User: The target is dihydrofolate reductase from Gammaproteobacteria.

Target sequence: MSSKILPSRTTSATLVSRQPLPSKAPPLPAVSLIVAMTPDRVIGRDGDLPWHLSADLKHFKATTMGQPVVMGRKTYDSIGRPLPGRPNIVVTHNSGLRIDGVTVVNSPEQGLEAAGNAAEIFIIGGARLYQTALEQADHLYVTWVLAKVDGDTFFPAVDWSEWRLLQRSAMQFEKNFAFYFAVYRRRRNPVD

Starting minibinder: MLSSVVRYLASRLPDPERERNADFIRDILNESSDDSDDESLRFTRREKQVIVRFFIELLRSSQ

Here is the predicted structure of the unmutated complex.
Amino acid sequence: MSSKILPSRTTSATLVSRQPLPSKAPPLPAVSLIVAMTPDRVIGRDGDLPWHLSADLKHFKATTMGQPVVMGRKTYDSIGRPLPGRPNIVVTHNSGLRIDGVTVVNSPEQGLEAAGNAAEIFIIGGARLYQTALEQADHLYVTWVLAKVDGDTFFPAVDWSEWRLLQRSAMQFEKNFAFYFAVYRRRRNPVD
Amino acid sequence: MLSSVVRYLASRLPDPERERNADFIRDILNESSDDSDDESLRFTRREKQVIVRFFIELLRSSQ
Repeated sequence: MSSKILPSRTTSATLVSRQPLPSKAPPLPAVSLIVAMTPDRVIGRDGDLPWHLSADLKHFKATTMGQPVVMGRKTYDSIGRPLPGRPNIVVTHNSGLRIDGVTVVNSPEQGLEAAGNAAEIFIIGGARLYQTALEQADHLYVTWVLAKVDGDTFFPAVDWSEWRLLQRSAMQFEKNFAFYFAVYRRRRNPVD
Repeated sequence: MLSSVVRYLASRLPDPERERNADFIRDILNESSDDSDDESLRFTRREKQVIVRFFIELLRSSQ
């Protein structure tokens, strides 16, 4: 079972596991977006990032391990191979595309279906897939990289009134970048 | 203190720059989150200094 980076504080968010399940269909998987971005939402430039942060890579791996990862074709091409230990799902319009070790689907909706009965599904990019999946998302895993960089690829604007901060890591420093991890949960109902 | 300093520095940014950073500014000021009193979500003094330095540099680069 993959694990999330444990929060230092907001443990009450994990308490619902004790509710009795009805004999009907199991609960739907949580849909999560995971992203590293600057305060002005830069996620890329020319297919690359202006940073290489080993702690962020370790965070990404620890957070997603054992759970399906869903990505667009350009993101897959940038990674260059299937991510180990996780079902890899690539969304593309090219119905003839086949990639050994990867589930290829033709719509974001098919991508979520292909994830099966996983507890949590991670959308890992790129920008178009984030935009589409944001409306379905239950969690946002954000690495805030405190930098001003030029970029050509951005995370979509978020209505933050719909989101609650659950967890925040200590600030870290690597290669002249300050960054920290935050986890947000979508408010389930207006009263939540 | 952090909220006062961040509000001041953000108010000095040109409007386009402030709008581009609005999500992060809200997160720092805790306006986008629940009104949780969870101490674990607060920044330490050193972290606040890093955040303030980021805004100072952002302001300088936008002039």

Advisor: All structures and effects of sequence changes here are computed predictions, not measurements.

User: What does the binder swap L2F do to binding?

Advisor: Improvement, as predicted. Position 2 lies in helix 1, and neither leucine nor phenylalanine keeps a steady contact with the target there. Elsewhere, binder R20 begins to rest against target D40, but the contacts offer no direct explanation for the gain. L2F is carried forward into the parent, meaning the best design so far.

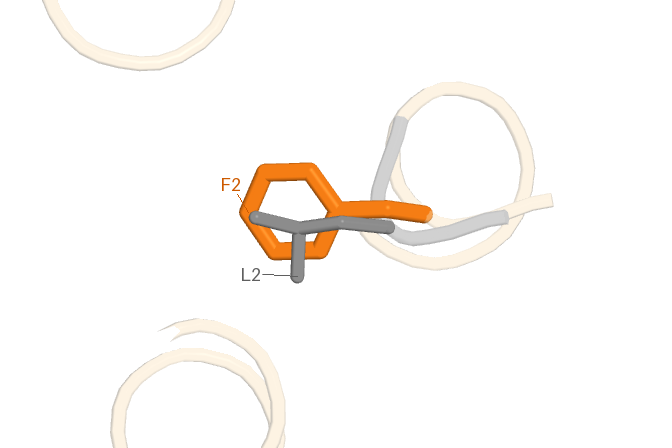
Binder swap L2F, with the old side chain gray and the new one orange; target residues are blue in close-ups, but none is near enough to appear here. These views use one predicted model apiece and draw its polar contacts as dashes; the description keeps to bonds found in a majority of the models.

User: Does R20L+F43K give the target a stronger partner than the parent?

Advisor: No, a far weaker one is predicted, with no reliable placement on the target. In the parent, binder R20 in helix 2 touches target D40, while the loop residue F43 lies against target R168 and Y180. Leucine removes a positive charge beside an acid, and lysine puts one near an arginine in place of an aromatic ring. Either could hurt, and neither is kept.

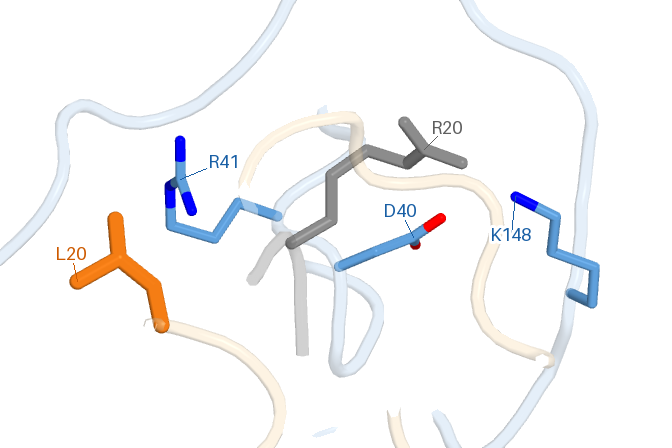
Binder swap R20L, laid onto the parent's pose, with target D40, R41 and K148.

User: Is E17N+I51V+F54E a favorable change for binding?

Advisor: No, it is predicted to be highly unfavorable, and the binder's position becomes uncertain. The parent's E17, in helix 2, forms a salt bridge with target K148. In helix 3, its I51 meets target M171 and its F54 covers target P39, L146 and A147. A carboxylate on that nonpolar patch is plausibly costly, though the lost charge pair and shorter valine may also contribute. The parent stays.

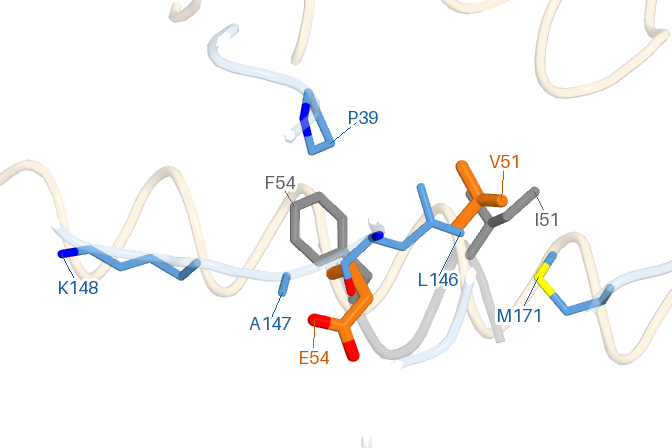
Binder swaps F54E and I51V, with target P39, L146, A147, K148 and M171.

User: Rank P16D+N21Y against the parent: which binds more strongly?

Advisor: The new design appears stronger in the prediction. Both swaps are in helix 2, where position 16 has no lasting target contact before or after. Binder Y21 lies against target P39 and D40, as the asparagine does, and adds a hydrogen bond to D40. Binder R20 also gains a salt bridge to D40, while binder F24 loses touch with target Y180. The ring may cover this target loop better, but its effect is not separated from that of P16D. Both swaps join the parent.

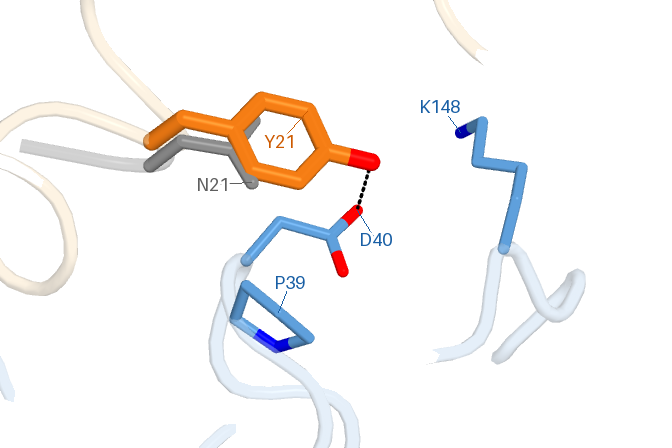
Binder swap N21Y, with target P39, D40 and K148.

User: Does R20K+F24M enhance binding?

Advisor: No, it sharply reduces predicted binding. Binder K20 still touches target D40 but lacks the arginine's salt bridge, and remains near the like charge of target K148. Binder M24, also in helix 2, reaches the same target residues as F24: P39, W144 and L146. A flexible methionine may fill that site less well than a flat ring, though either swap could account for the loss. Both are dropped.

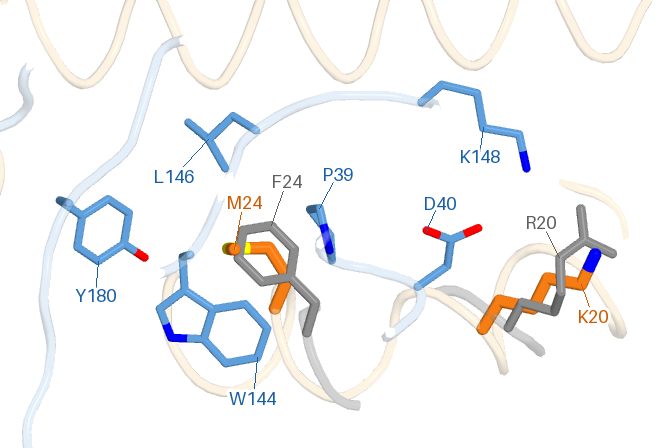
Binder swaps F24M and R20K, with target P39, D40, W144, L146 and K148.

User: Briefly, what is the binding consequence of E17K+L41Q+F43V?

Advisor: A steep predicted decline, with no dependable bound arrangement. In the parent's loop, L41 leans on target L165 and Q167 and makes a backbone hydrogen bond to target R168, while F43 meets target R168 and Y180. Polar glutamine and small valine probably weaken this packing. Binder K17 also brings a positive charge near target K148. The parent is unchanged.

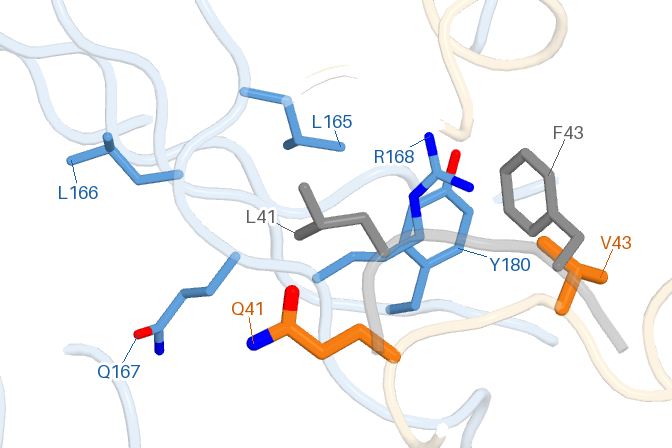
Binder swaps L41Q and F43V, with target L165, L166, Q167, R168 and Y180.

User: Would E31Y+L41W+F54M make a stronger partner than the parent?

Advisor: No, a weaker one is expected. Binder Y31 in helix 2 gains packing and a hydrogen bond to the backbone of target L165, where E31 has no steady contact. Binder W41 spreads along target L165 through R168 and keeps its backbone hydrogen bond. Binder M54, however, holds target P39 and L146 but loses A147. Losing the ring at 54 or accommodating the bulkier residues may outweigh the added contacts, so the parent stands.

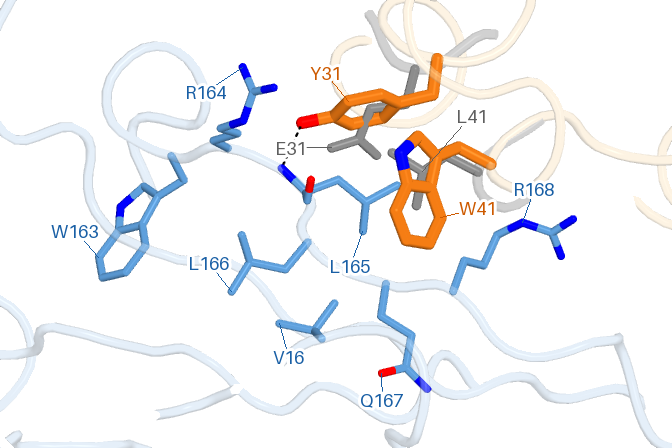
Binder swaps L41W and E31Y, with target V16 and the stretch from W163 to R168.

User: Would you call R20K+D23E+E47R favorable for binding?

Advisor: No, it is strongly unfavorable in the prediction, which settles on no trustworthy pose. The parent pairs R20 with target D40 and D23 with target R41. Its D23 and E47 also hydrogen bond to the target backbone, at V158 and M171 respectively. The first two swaps preserve charge but alter reach and geometry, and the third reverses charge. Any of them might disrupt these polar contacts, and none is retained.

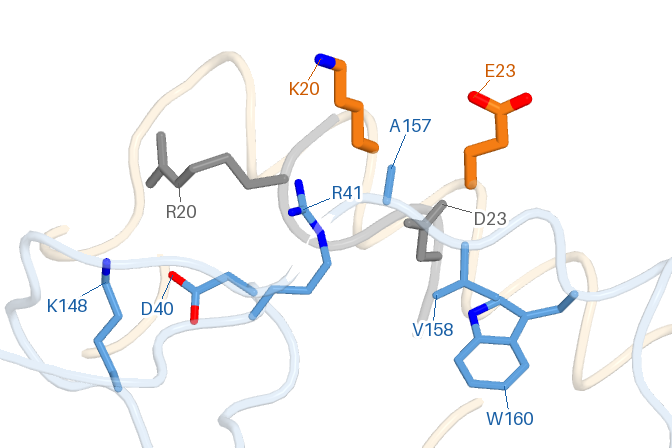
Binder swaps R20K and D23E, laid onto the parent's pose, with target D40, R41, K148, V158 and W160.

User: Between E47F and the parent, which binds more strongly?

Advisor: The parent does, by prediction. Binder F47 in helix 3 rests against target R168, M171 and Y180, but cannot make the glutamate's hydrogen bond to the M171 backbone. Binder F43 also loses target Y180, and binder I51 loses target M171. The ring seems to sacrifice a polar anchor while displacing its neighbors, so E47 stays.

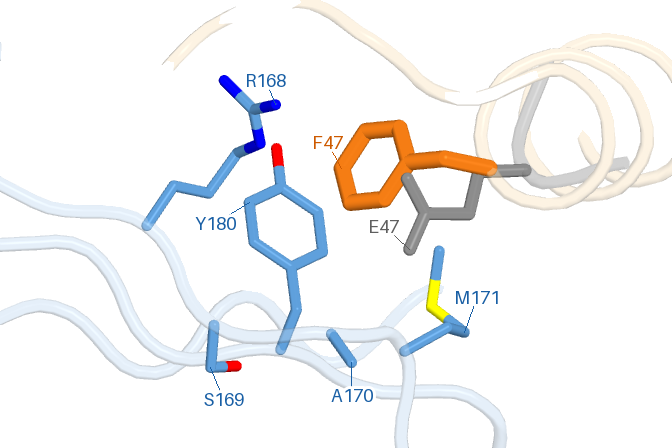
Binder swap E47F, with target R168, S169, A170, M171 and Y180.

User: Is binding enhanced by R20H+L41F+R42M?

Advisor: No, modelled binding falls a long way. Binder H20 only grazes target P39 and D40, and the salt bridge is gone. In the binder's loop, F41 keeps target L165 and the backbone bond to R168 but trades Q167 for L166, while position 42 has only a faint contact with target R168 either way. The missing salt bridge is a plausible cause, although this design does not isolate it. The swaps are discarded.

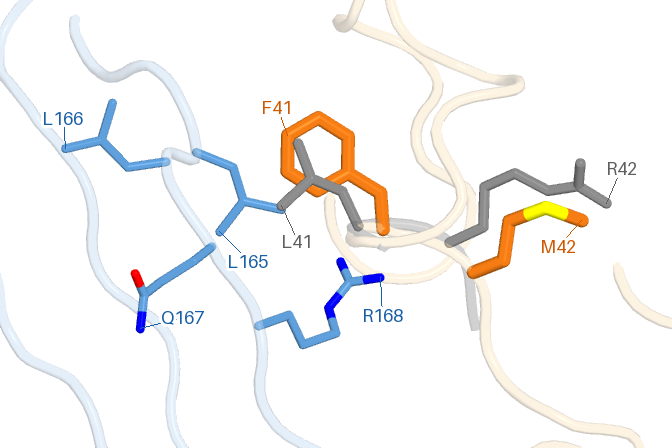
Binder swaps L41F and R42M, with target L165, L166, Q167 and R168.

User: Sum up the effect of E47L on binding.

Advisor: A large computed decline. Like phenylalanine, binder L47 touches target R168, M171 and Y180 but gives up the hydrogen bond to the M171 backbone. Again, binder F43 and I51 lose their respective contacts with target Y180 and M171. Two single swaps now suggest that nonpolar packing cannot replace the glutamate's polar interaction here. The parent keeps E47.

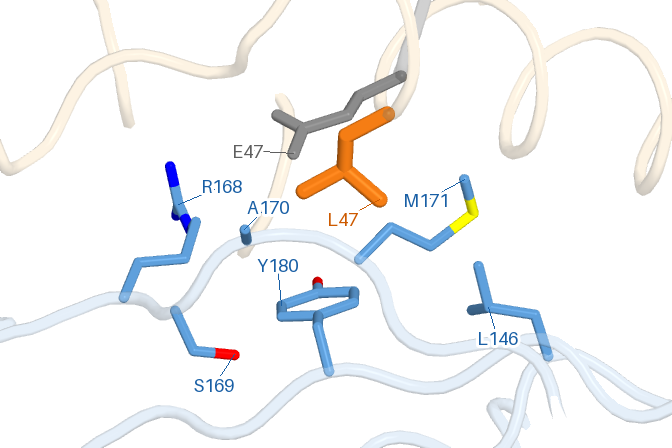
Binder swap E47L, with target L146, R168, M171 and Y180.

User: Does the target get a stronger partner from F24L+L41Q+F54W?

Advisor: No, a much weaker one is predicted, and its docking is too uncertain to describe new contacts. The parent's F24 and F54 both sit against target P39 and L146, from different helices. Shrinking one and enlarging the other may spoil their joint fit, while glutamine at binder position 41 offers less nonpolar surface to target L165. These effects cannot be separated, and the parent remains.

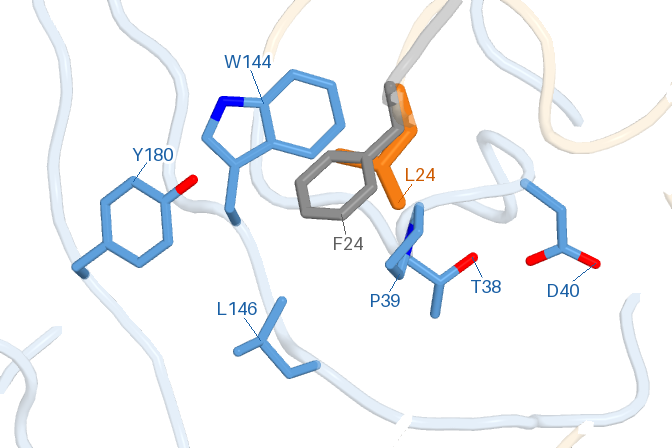
Binder swap F24L, laid onto the parent's pose, with target P39, W144, L146 and Y180.

User: Is L58F a favorable swap?

Advisor: No, it is very unfavorable for predicted binding. Either side chain at this helix 3 position touches target K148, so the differences lie elsewhere. Target D40 loses its salt bridge with binder R20 and its hydrogen bond with binder Y21, although R20 still touches it. Binder D23 gains a hydrogen bond to target W160, and binder F24 reaches target Y180. The larger ring may shift how the binder sits, and L58 is kept.

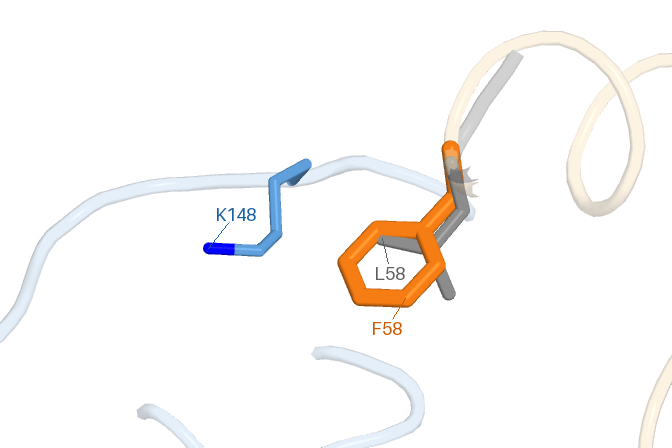
Binder swap L58F, with target K148.

User: How does V5A+R26Q+D27M rank against the parent?

Advisor: The new design is expected to bind more strongly. In helix 2, binder D27 touches and hydrogen bonds to target Y184. M27 gives up that bond but lies against target W144, W160 and Y184, an aromatic cluster that should suit a flexible, nonpolar side chain. Binder D23 meanwhile loses its packing with W160. Binder positions 5 and 26 make no consistent target contact before or after, so D27M is the likeliest contributor, though it is not tested alone. All three swaps enter the parent.

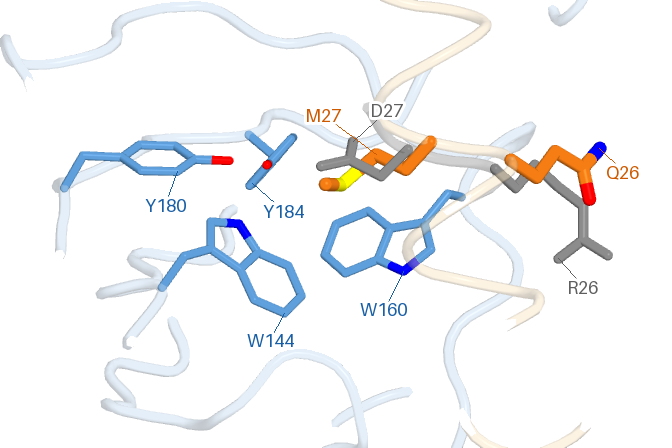
Binder swaps D27M and R26Q, with target W144, W160, Y180 and Y184.

User: Does M1G+N30L+E39P enhance binding?

Advisor: Yes, it enhances predicted binding. Binder L30 in helix 2 settles against target W160 and S161, where the asparagine has no steady contact. Nearby, binder Q26 gains a hydrogen bond to target D159, and binder D23 engages target R41 and the V158 backbone. Leucine plausibly extends the nonpolar face beside binder M27. The swaps at binder loop positions 1 and 39 make no stable target contact but could act through the fold. All three are carried forward.

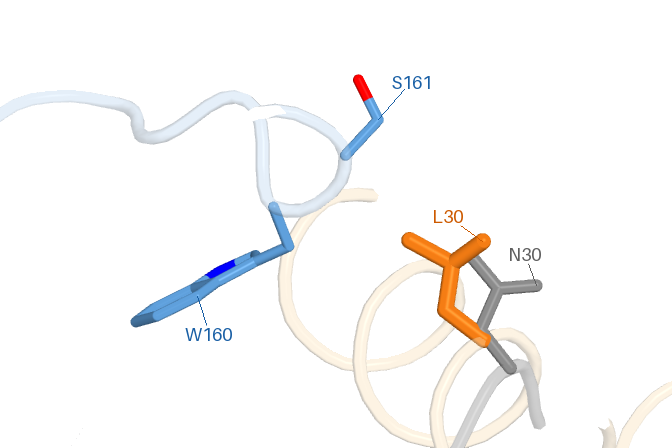
Binder swap N30L, with target W160 and S161.

User: What is the binding consequence of Y21F+L30Y+F54Y?

Advisor: None to speak of, as predicted. Binder F21 keeps the packing with target P39 and D40, and binder Y54 keeps its nonpolar contacts while adding a hydrogen bond to the backbone of target A147. Binder Y30 leaves target W160 and S161 and only brushes R187. Elsewhere, binder D37 gains a salt bridge with target R187, while binder D23 loses its own with target R41. Gains and losses may cancel, and the parent is retained.

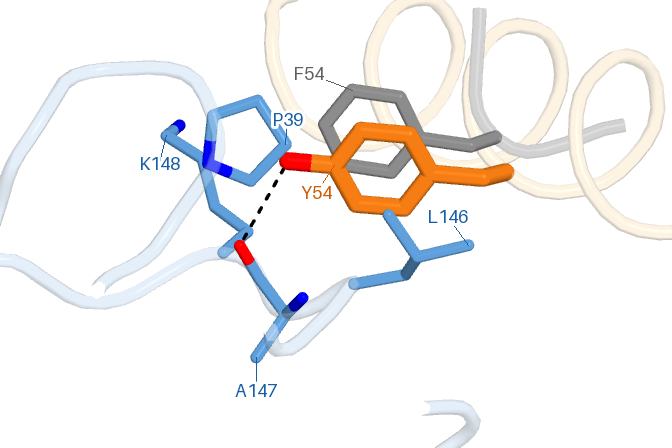
Binder swap F54Y, with target P39, L146, A147 and K148.

User: Which design is best overall?

Advisor: It carries M1G+L2F+V5A+P16D+N21Y+R26Q+D27M+N30L+E39P. It is predicted to bind far better than the starting design, with a confidently modelled interface.

Final sequence: GFSSAVRYLASRLPDDERERYADFIQMILLESSDDSDDPSLRFTRREKQVIVRFFIELLRSSQ

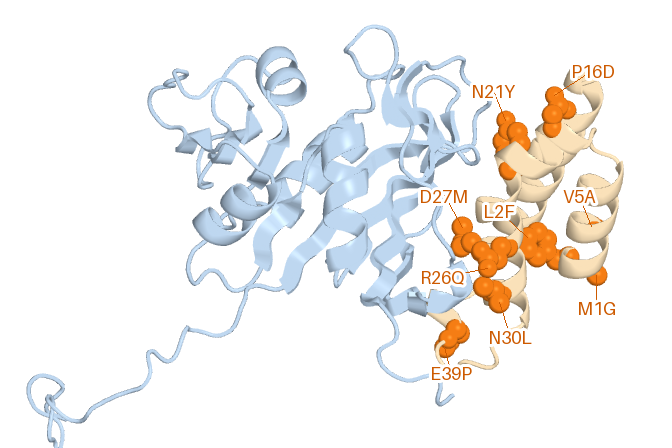
The whole final complex, with the target pale blue, the binder pale orange and side chains that differ from the start as orange spheres.

User: What does this target want from a binder?

Advisor: The predictions favor aromatic rings at binder positions 21, 24 and 54 around target P39, with the latter two also covering L146. They favor nonpolar side chains such as binder M27 against target W144, W160 and Y184, and binder L30 beside W160. In the binder's loop, they favor keeping L41 and F43 along the target strand from L165 to R168. The preferred polar anchors are binder R20 at target D40, binder D23 at target R41, and binder E47 at target R168 and the M171 backbone.

Most of these preferences are inferred from combined swaps. The clearest things to avoid, from single swaps, are nonpolar replacements for binder E47 and phenylalanine in place of binder L58. Designs that replace R20 or remove the rings at 24, 43 or 54 also lose predicted binding, even when the swaps look conservative or the design gains contacts elsewhere.